Researcher: The target is a cupin domain-containing protein from Bacteroidota: MISKKIIYGCEGRGDAGIPYLTRYTLIQRKTWQLCLHVFHRSDHPDFHDHPWNFWTLVLWRGYIERLPGGKSRRIWPGMLLYRPATHAHWVQLHPIYDRNTQDRAKIGKRLGERTAVTLCLMGRRRRVWGFFTEGSWVTWYNYFIKKGCL

The starting nanobody, numbered sequentially along its chain, is: QVQLQESGGGLVQAGGSLRLSCAASGGISDNYITGWFRQAPGKEREFVAASDGALDTTYYADSVRGRFTISRDNAKNTVYLEMNSLKPEDTAVYYCAALREYDGFPYLPKGDFFWGQGTQVTVSS

Predicted starting complex, target first:
Amino acid sequence: MISKKIIYGCEGRGDAGIPYLTRYTLIQRKTWQLCLHVFHRSDHPDFHDHPWNFWTLVLWRGYIERLPGGKSRRIWPGMLLYRPATHAHWVQLHPIYDRNTQDRAKIGKRLGERTAVTLCLMGRRRRVWGFFTEGSWVTWYNYFIKKGCL
Amino acid sequence: QVQLQESGGGLVQAGGSLRLSCAASGGISDNYITGWFRQAPGKEREFVAASDGALDTTYYADSVRGRFTISRDNAKNTVYLEMNSLKPEDTAVYYCAALREYDGFPYLPKGDFFWGQGTQVTVSS
Repeated sequence: MISKKIIYGCEGRGDAGIPYLTRYTLIQRKTWQLCLHVFHRSDHPDFHDHPWNFWTLVLWRGYIERLPGGKSRRIWPGMLLYRPATHAHWVQLHPIYDRNTQDRAKIGKRLGERTAVTLCLMGRRRRVWGFFTEGSWVTWYNYFIKKGCL
Repeated sequence: QVQLQESGGGLVQAGGSLRLSCAASGGISDNYITGWFRQAPGKEREFVAASDGALDTTYYADSVRGRFTISRDNAKNTVYLEMNSLKPEDTAVYYCAALREYDGFPYLPKGDFFWGQGTQVTVSS
């Protein structure tokens, strides 16, 4: 049975009604699950790790994977990626810019972000995950408390 | 739908003990992360303790480690916090919390996080 969940922002950030990601759970088992993810917005730019090991197959448009140390990678449709639970990143969708205006002050103005679609195979939950902020790792629950999202 | 109801709060002298209970109507399972948070007047809500049934582990804030013990009884749908060696600094409203399933994404799904109403704990010197 396929199930659907939409993940939104939060009140503490002022974006509670704005979709971030739609998840379709295609197969769920005791030790793994297969999901289709529709990214509507980039991740928040704080690096995070994960509670499980996972594979990602990029189906539509792709994204930029931002990495600690100022590094980044372009992730294209058709790529199949493995990431361990400890992998830290944030996903940046490709921006949409205004390129059709004759007003030079508006050239390059950001209009939004390009939706991306991935297929994600996730293993069992094996650790507490969190965010890398202010030079340290913070659990997801403490992070969201500090942001006013809990 | 899970609803949480705390009980067991009250007034206790420093050095004393209390046991908080949190009844989870609608049930809880090992996939839930359950826990306790507290908020003193004029302060931000802070994490106290959590139990992760899927990892079979417990977590404690440094300020309570060694003094507080979290436990759960899934058959009774109840989460407990045993508080020993209480200090005036532990005075706060204590909230039970449950997260049914977390997705590991950098945004928190609003409908999967449940809070209780809170129970007052007051530690006198």

Modeller: Every structure and binding outcome here is a computed prediction, not a measurement.

Researcher: Take L55Q/F105W/Y107H. Leu55 in CDR2 rests on the target's Arg126 and Arg127. In CDR3, Phe105 meets target Tyr20, Leu21, His37 and Phe39, and Tyr107 meets Gly9, Tyr20 and Asp43. Is this affinity-enhancing, affinity-reducing or neutral?

Modeller: Affinity-reducing, by prediction, so the start remains our template. Gln55 hydrogen-bonds to target Arg124 and Arg125, Trp105 shifts toward Trp52, and His107 touches Ile7 and Tyr20. The binder's Asp103 loses its salt bridge to target Lys5. No single change can be blamed.

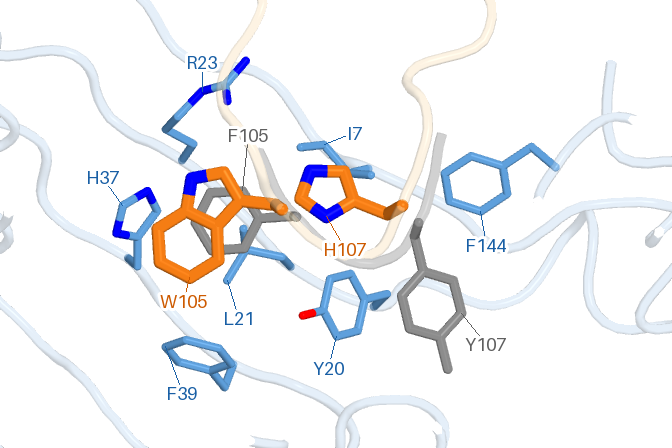
Y107H and F105W near target Ile7, Tyr20 and His37, with old side chains gray, new ones orange and target residues blue. The close-ups each come from a single predicted structure, whose polar contacts are dashed; the text follows the consensus of the predictions, so the two can differ.

Researcher: Suppose we introduce K110Y, where CDR3's Lys110 only grazes target Glu11. What happens to binding?

Modeller: Predicted binding decreases. The tyrosine just brushes target Cys149, so it may give up a weak charge attraction for little packing.

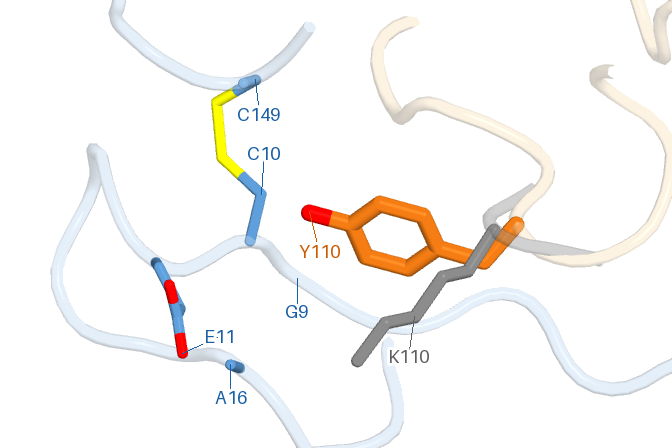
K110Y near target Glu11 and Cys149.

Researcher: What happens to affinity with Y107S alone, removing the ring that lies on target Gly9, Tyr20 and Asp43?

Modeller: Computed affinity falls. Serine hydrogen-bonds to the backbone of target Tyr8 and still touches Tyr20, but the binder's Phe105 loses Tyr20. One small polar group probably cannot replace the ring's packing.

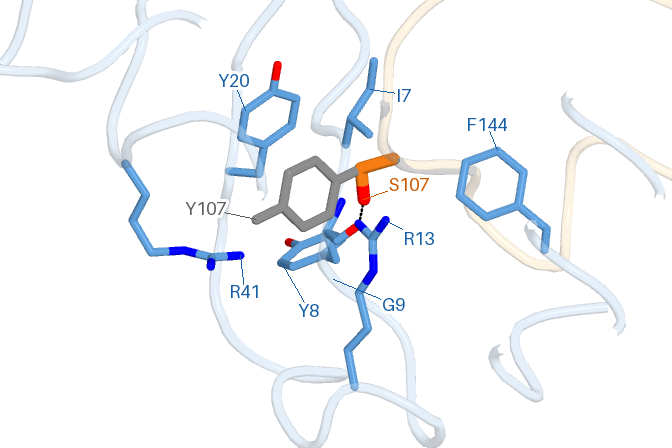
Y107S near target Tyr8, Gly9 and Tyr20.

Researcher: I33Y/F105M/Y107K alters both CDR3 aromatics around target Tyr20, plus CDR1's Ile33, which leans on target Arg125. Stronger or weaker than the template?

Modeller: Much weaker in the prediction, with no reliable pose to read contacts from. Lys107 might be repelled by the target's nearby Arg13 and Arg41, but that is conjecture.

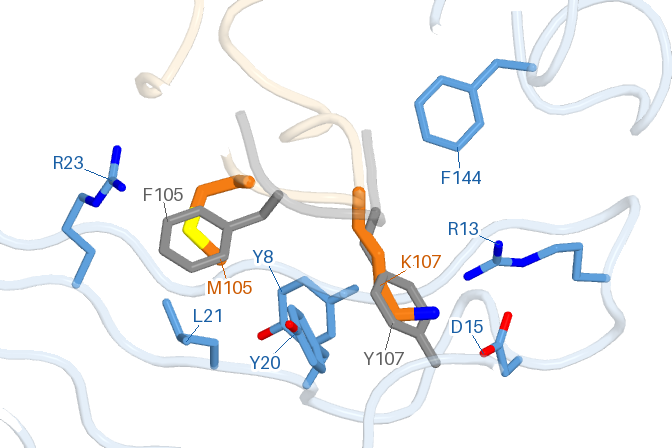
Y107K and F105M near target Arg13, Tyr20 and Leu21.

Researcher: Phe113 in CDR3 sits against target Trp140 and Leu150. Would F113I strengthen binding?

Modeller: No, predicted binding stays about the same, and the template keeps phenylalanine. Isoleucine holds Leu150 and lets go of Trp140, suggesting that the latter contact is dispensable.

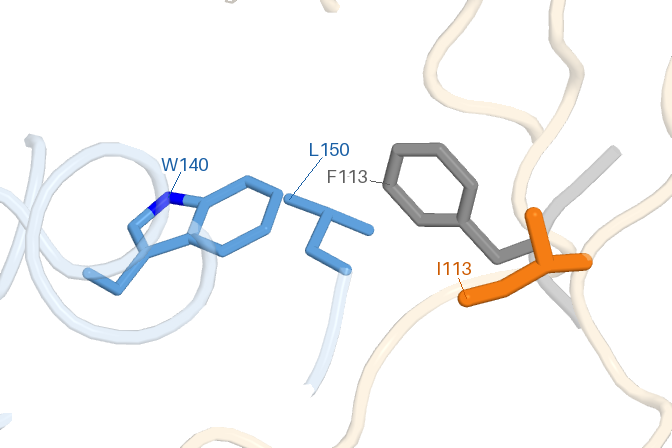
F113I beside target Trp140 and Leu150.

Researcher: How would you categorise E101G? Glu101 in CDR3 hardly reaches target Lys5 and Gln28.

Modeller: As affinity-enhancing in the model, and it becomes the template. Glycine only skims target Arg125, while target Lys5 gains packing from the binder's Asp112 and loses its bridge to Asp103. These contacts don't explain the gain; perhaps glycine lets the loop settle more comfortably.

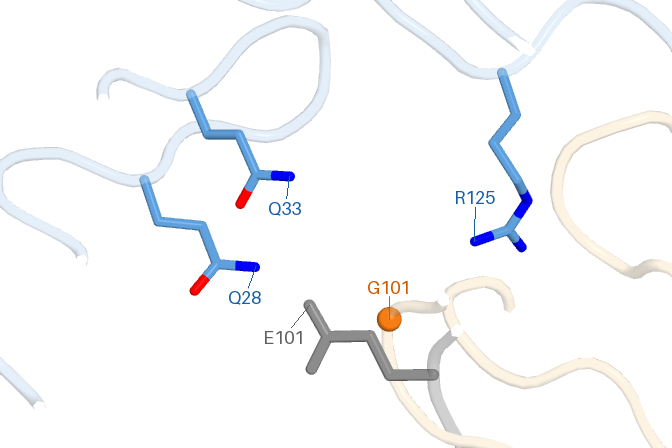
E101G near target Gln28, Gln33 and Arg125.

Researcher: Say we introduce I33R/D103N. Ile33 contacts target Arg125, and Asp103 has a salt bridge to target Arg23 and a backbone hydrogen bond with Trp52. What does binding do?

Modeller: It is predicted to decrease. Both new residues make only glancing contacts. Neutralising the aspartate removes a bridge, and Arg33 brings positive charge near target Arg125; either could be costly.

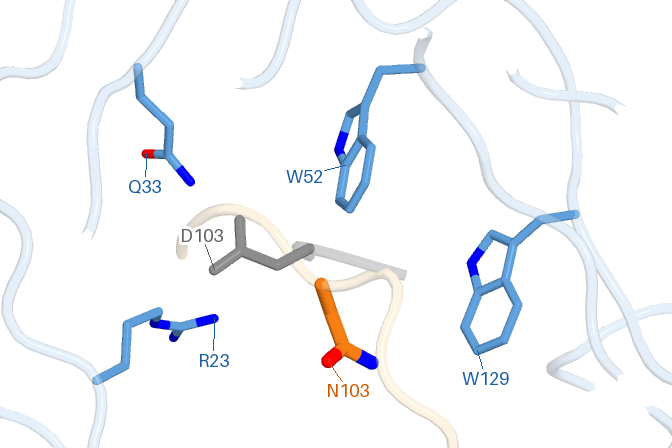
D103N near target Arg23, Trp52 and Trp129.

Researcher: What about affinity with Y102W/G104L/Y107E, all in CDR3? Tyr102 now lies on target Trp129, Gly104 faintly touches the region around Pro51 and Trp129, and Tyr107 covers Gly9, Tyr20 and Asp43.

Modeller: Predicted affinity rises, and all three enter the template. Trp102 nestles among target Gln28, Thr31, Trp32, Gln33, Trp52 and Gly123, with a backbone hydrogen bond involving Arg23. Leu104 covers target Pro51, Trp129 and Trp140. Glu107 bridges to target Arg13 and Arg41, despite nearby Asp15. Greater burial and complementary charge both plausibly help, though their shares are unknown.

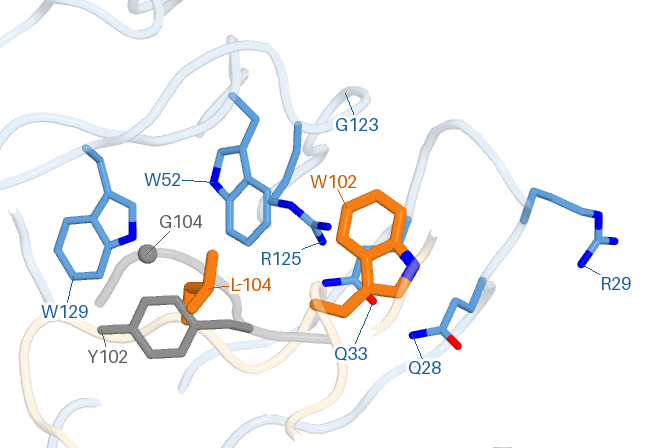
Y102W and G104L among target Gln28, Gln33, Trp52 and Trp129.

Researcher: Phe105 now contacts target Lys5, Ile7, Leu21 and Arg23. Is F105N a stronger binder or a weaker one?

Modeller: Neither; it is modelled as equivalent, so phenylalanine stays. Asparagine retains only Ile7, which suggests the ring is not essential in this template.

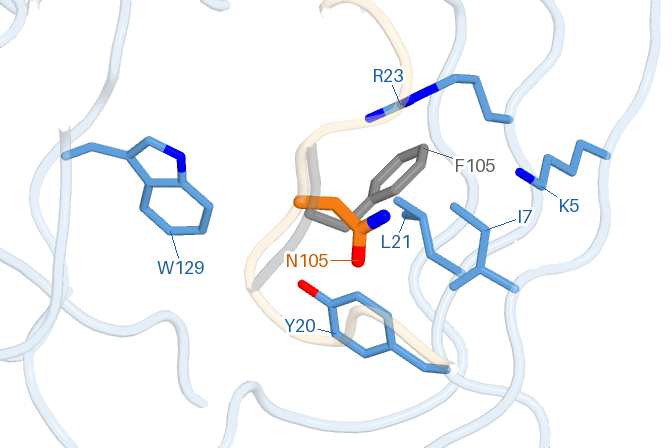
F105N near target Ile7, Leu21 and Arg23.

Researcher: Would D56G/P109S make binding stronger? Asp56 in CDR2 has no lasting target contact, and Pro109 in CDR3 rests on target Ile7.

Modeller: Yes, predicted binding gets much stronger, and both join the template. Gly56 still has no steady partner, while Ser109 touches target Cys10. The binder's Trp102 gains target Met122, Asp103 bridges to Arg23, and Glu107 hydrogen-bonds to His44. Removing proline may let CDR3 seat better, but Gly56 could contribute too.

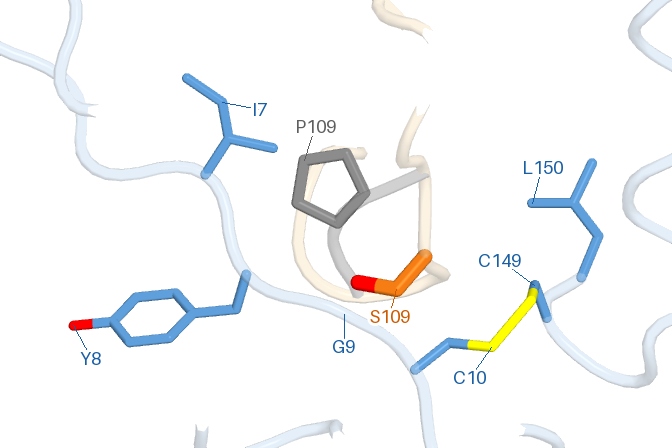
P109S near target Ile7 and Cys10.

Researcher: Asp52 in CDR2 forms a salt bridge with target Arg125. Which category fits D52W?

Modeller: Strongly affinity-reducing, as computed. Tryptophan lies against target Pro51, Arg125 and Val128, but the bridge disappears, as does a hydrogen bond from the binder's Asn31 to Arg125. Framework Phe37 and Phe47 lose contacts too. Bulk apparently cannot replace the charge pairing.

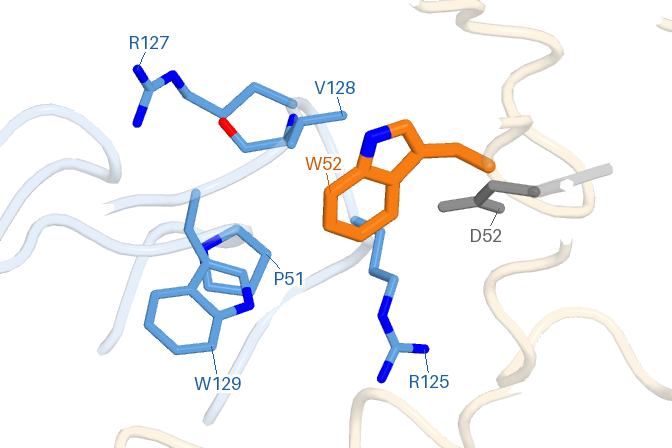
D52W near target Pro51, Arg125 and Val128.

Researcher: Suppose we introduce N31D/W102F/D103P. Asn31 in CDR1 hydrogen-bonds to target Arg125, Trp102 fills the pocket by target Trp32 and Trp52, and Asp103 pairs with target Arg23. What happens to binding?

Modeller: It decreases sharply in the prediction. Asp31 keeps just the backbone hydrogen bond, Phe102 reaches only target Gln33 and Trp52, and Pro103 touches Trp129 with no bridge. The binder's Leu104 also loses target Pro51 and Trp140. Together the changes probably unseat the loop.

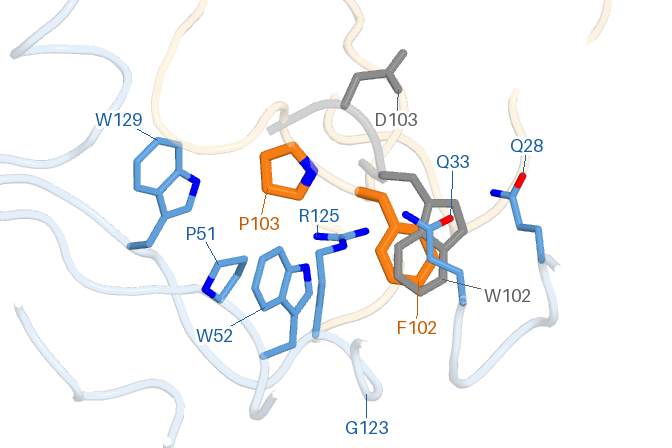
W102F and D103P near target Gln33, Trp52 and Trp129.

Researcher: Ser109 touches target Cys10. How does affinity respond to S109L?

Modeller: Modelled affinity falls. Leucine spreads over target Tyr8, Gly9 and Cys10, but the binder's Asp103 loses target Arg23 and Glu107 loses His44. The larger side chain may nudge the loop away from those polar partners.

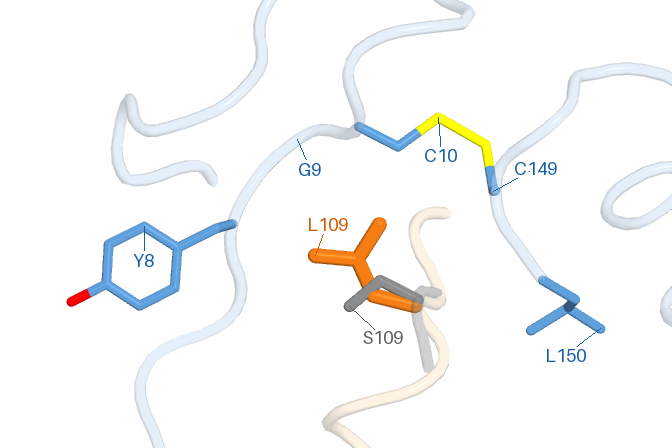
S109L beside target Tyr8, Gly9 and Cys10.

Researcher: N31G/L104M replaces the asparagine bonded to target Arg125 and the leucine on target Pro51, Trp129 and Trp140. Stronger or weaker?

Modeller: Predicted to be weaker. Gly31 retains only the backbone bond. Methionine keeps leucine's partners and adds target Trp52, yet the same links to Arg23 and His44 vanish. Either the missing amide or a shifted CDR3 could be responsible.

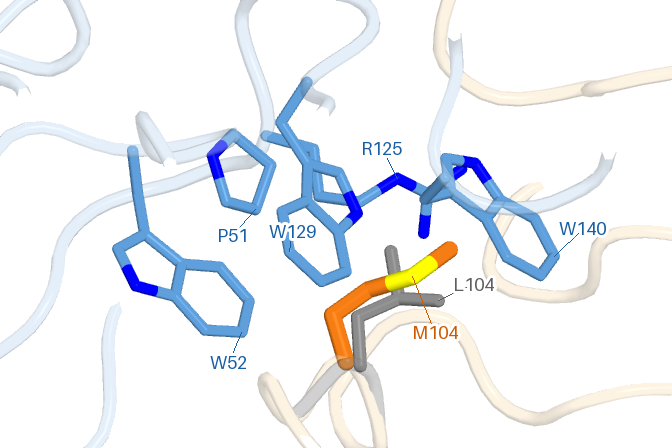
L104M among target Pro51, Trp52, Trp129 and Trp140.

Researcher: Would L104E/E107D bind more strongly? Leu104 sits on that same nonpolar patch, and Glu107 engages target Arg13, Arg41, His44 and Tyr20.

Modeller: No, binding is expected to weaken. Glu104 bridges to target Arg125 but abandons Pro51 and Trp140. Asp107 keeps both arginines and bonds to the backbone of target Cys10, but loses His44. The new polar contacts seemingly fail to repay those losses.

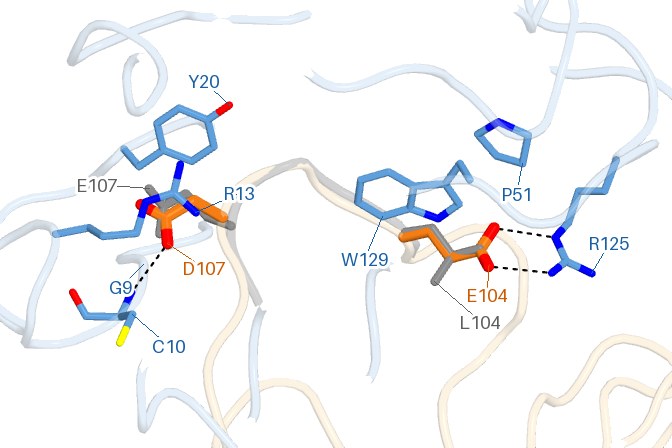
E107D and L104E near target Arg13, Tyr20, Arg125 and Trp129.

Researcher: How do you class F105T, with Phe105 now on target Ile7 and Arg23?

Modeller: Affinity-reducing, by prediction. Threonine keeps only Ile7, the binder's Asp103 switches from target Arg23 to Lys5, and contacts with target Met122 and His44 disappear. Asparagine was tolerated in an earlier template, so the cause may be threonine's branching or the altered loop, rather than simply losing the ring.

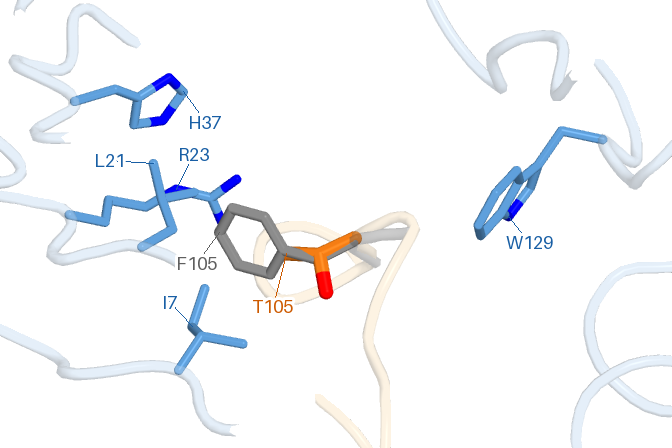
F105T near target Ile7 and Arg23.

Researcher: Say we introduce L55F, where Leu55 lies along target Arg126, Arg127 and Val128. What does binding do?

Modeller: Computed binding decreases. The ring keeps all three and adds Arg125, while the binder's Glu107 loses target His44. The local contacts offer no clear explanation.

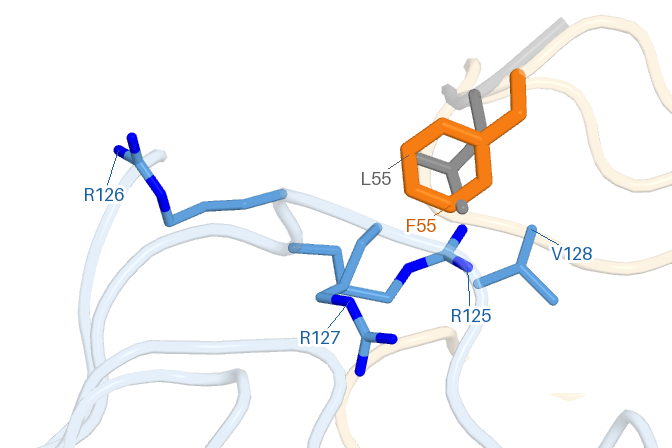
L55F along target Arg125 to Val128.

Researcher: And what happens to affinity with L55E, on that same stretch of the target?

Modeller: Predicted affinity falls steeply. Glutamate hydrogen-bonds to the backbone of target Arg127 and Val128 but forms no salt bridge, and the binder's Asp103 loses target Arg23. Leucine's shape probably suits this surface better than either a ring or a polar group.

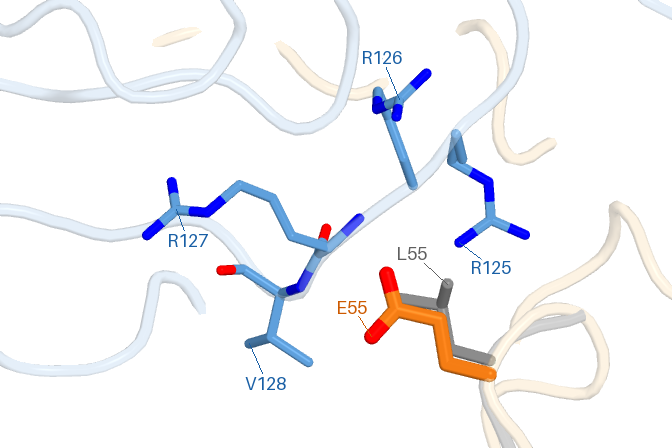
L55E along target Arg125 to Val128.

Researcher: Which design is best overall?

Modeller: The one carrying D56G/E101G/Y102W/G104L/Y107E/P109S, predicted to bind far more strongly than the start, with a confidently modelled interface: QVQLQESGGGLVQAGGSLRLSCAASGGISDNYITGWFRQAPGKEREFVAASDGALGTTYYADSVRGRFTISRDNAKNTVYLEMNSLKPEDTAVYYCAALRGWDLFPELSKGDFFWGQGTQVTVSS

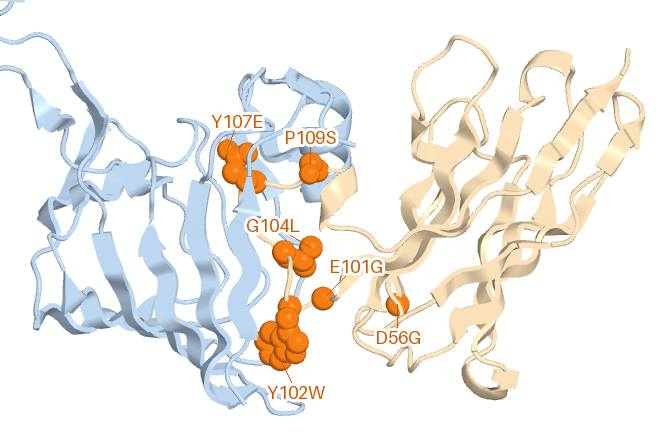
The final complex, with the target pale blue, the binder pale orange and side chains that differ from the start as orange spheres.

Researcher: What does this target want from a binder?

Modeller: The predictions favor a CDR3 that combines nonpolar packing with well-placed acids. Trp102 fills the pocket around target Trp32 and Trp52, and Leu104 covers Pro51, Trp129 and Trp140. Asp103 pairs with target Arg23, and Glu107 with Arg13 and Arg41. These preferences come mostly from combined changes, so individual credit is uncertain. Glycine at 101 and a small serine at 109 appear to suit the loop, and Gly56 accompanies the latter.

Outside CDR3, the predictions favor Asp52 and Asn31 holding target Arg125, with Leu55 along the stretch that follows it. Position 113 tolerates isoleucine, while tolerance at 105 varies with the substitute or template. Avoid bulk at 52 and 109, an aromatic at 110, and a ring or acid at 55. Even beside arginines, an acid can lower predicted affinity, and extra local contacts often come at the expense of polar links elsewhere.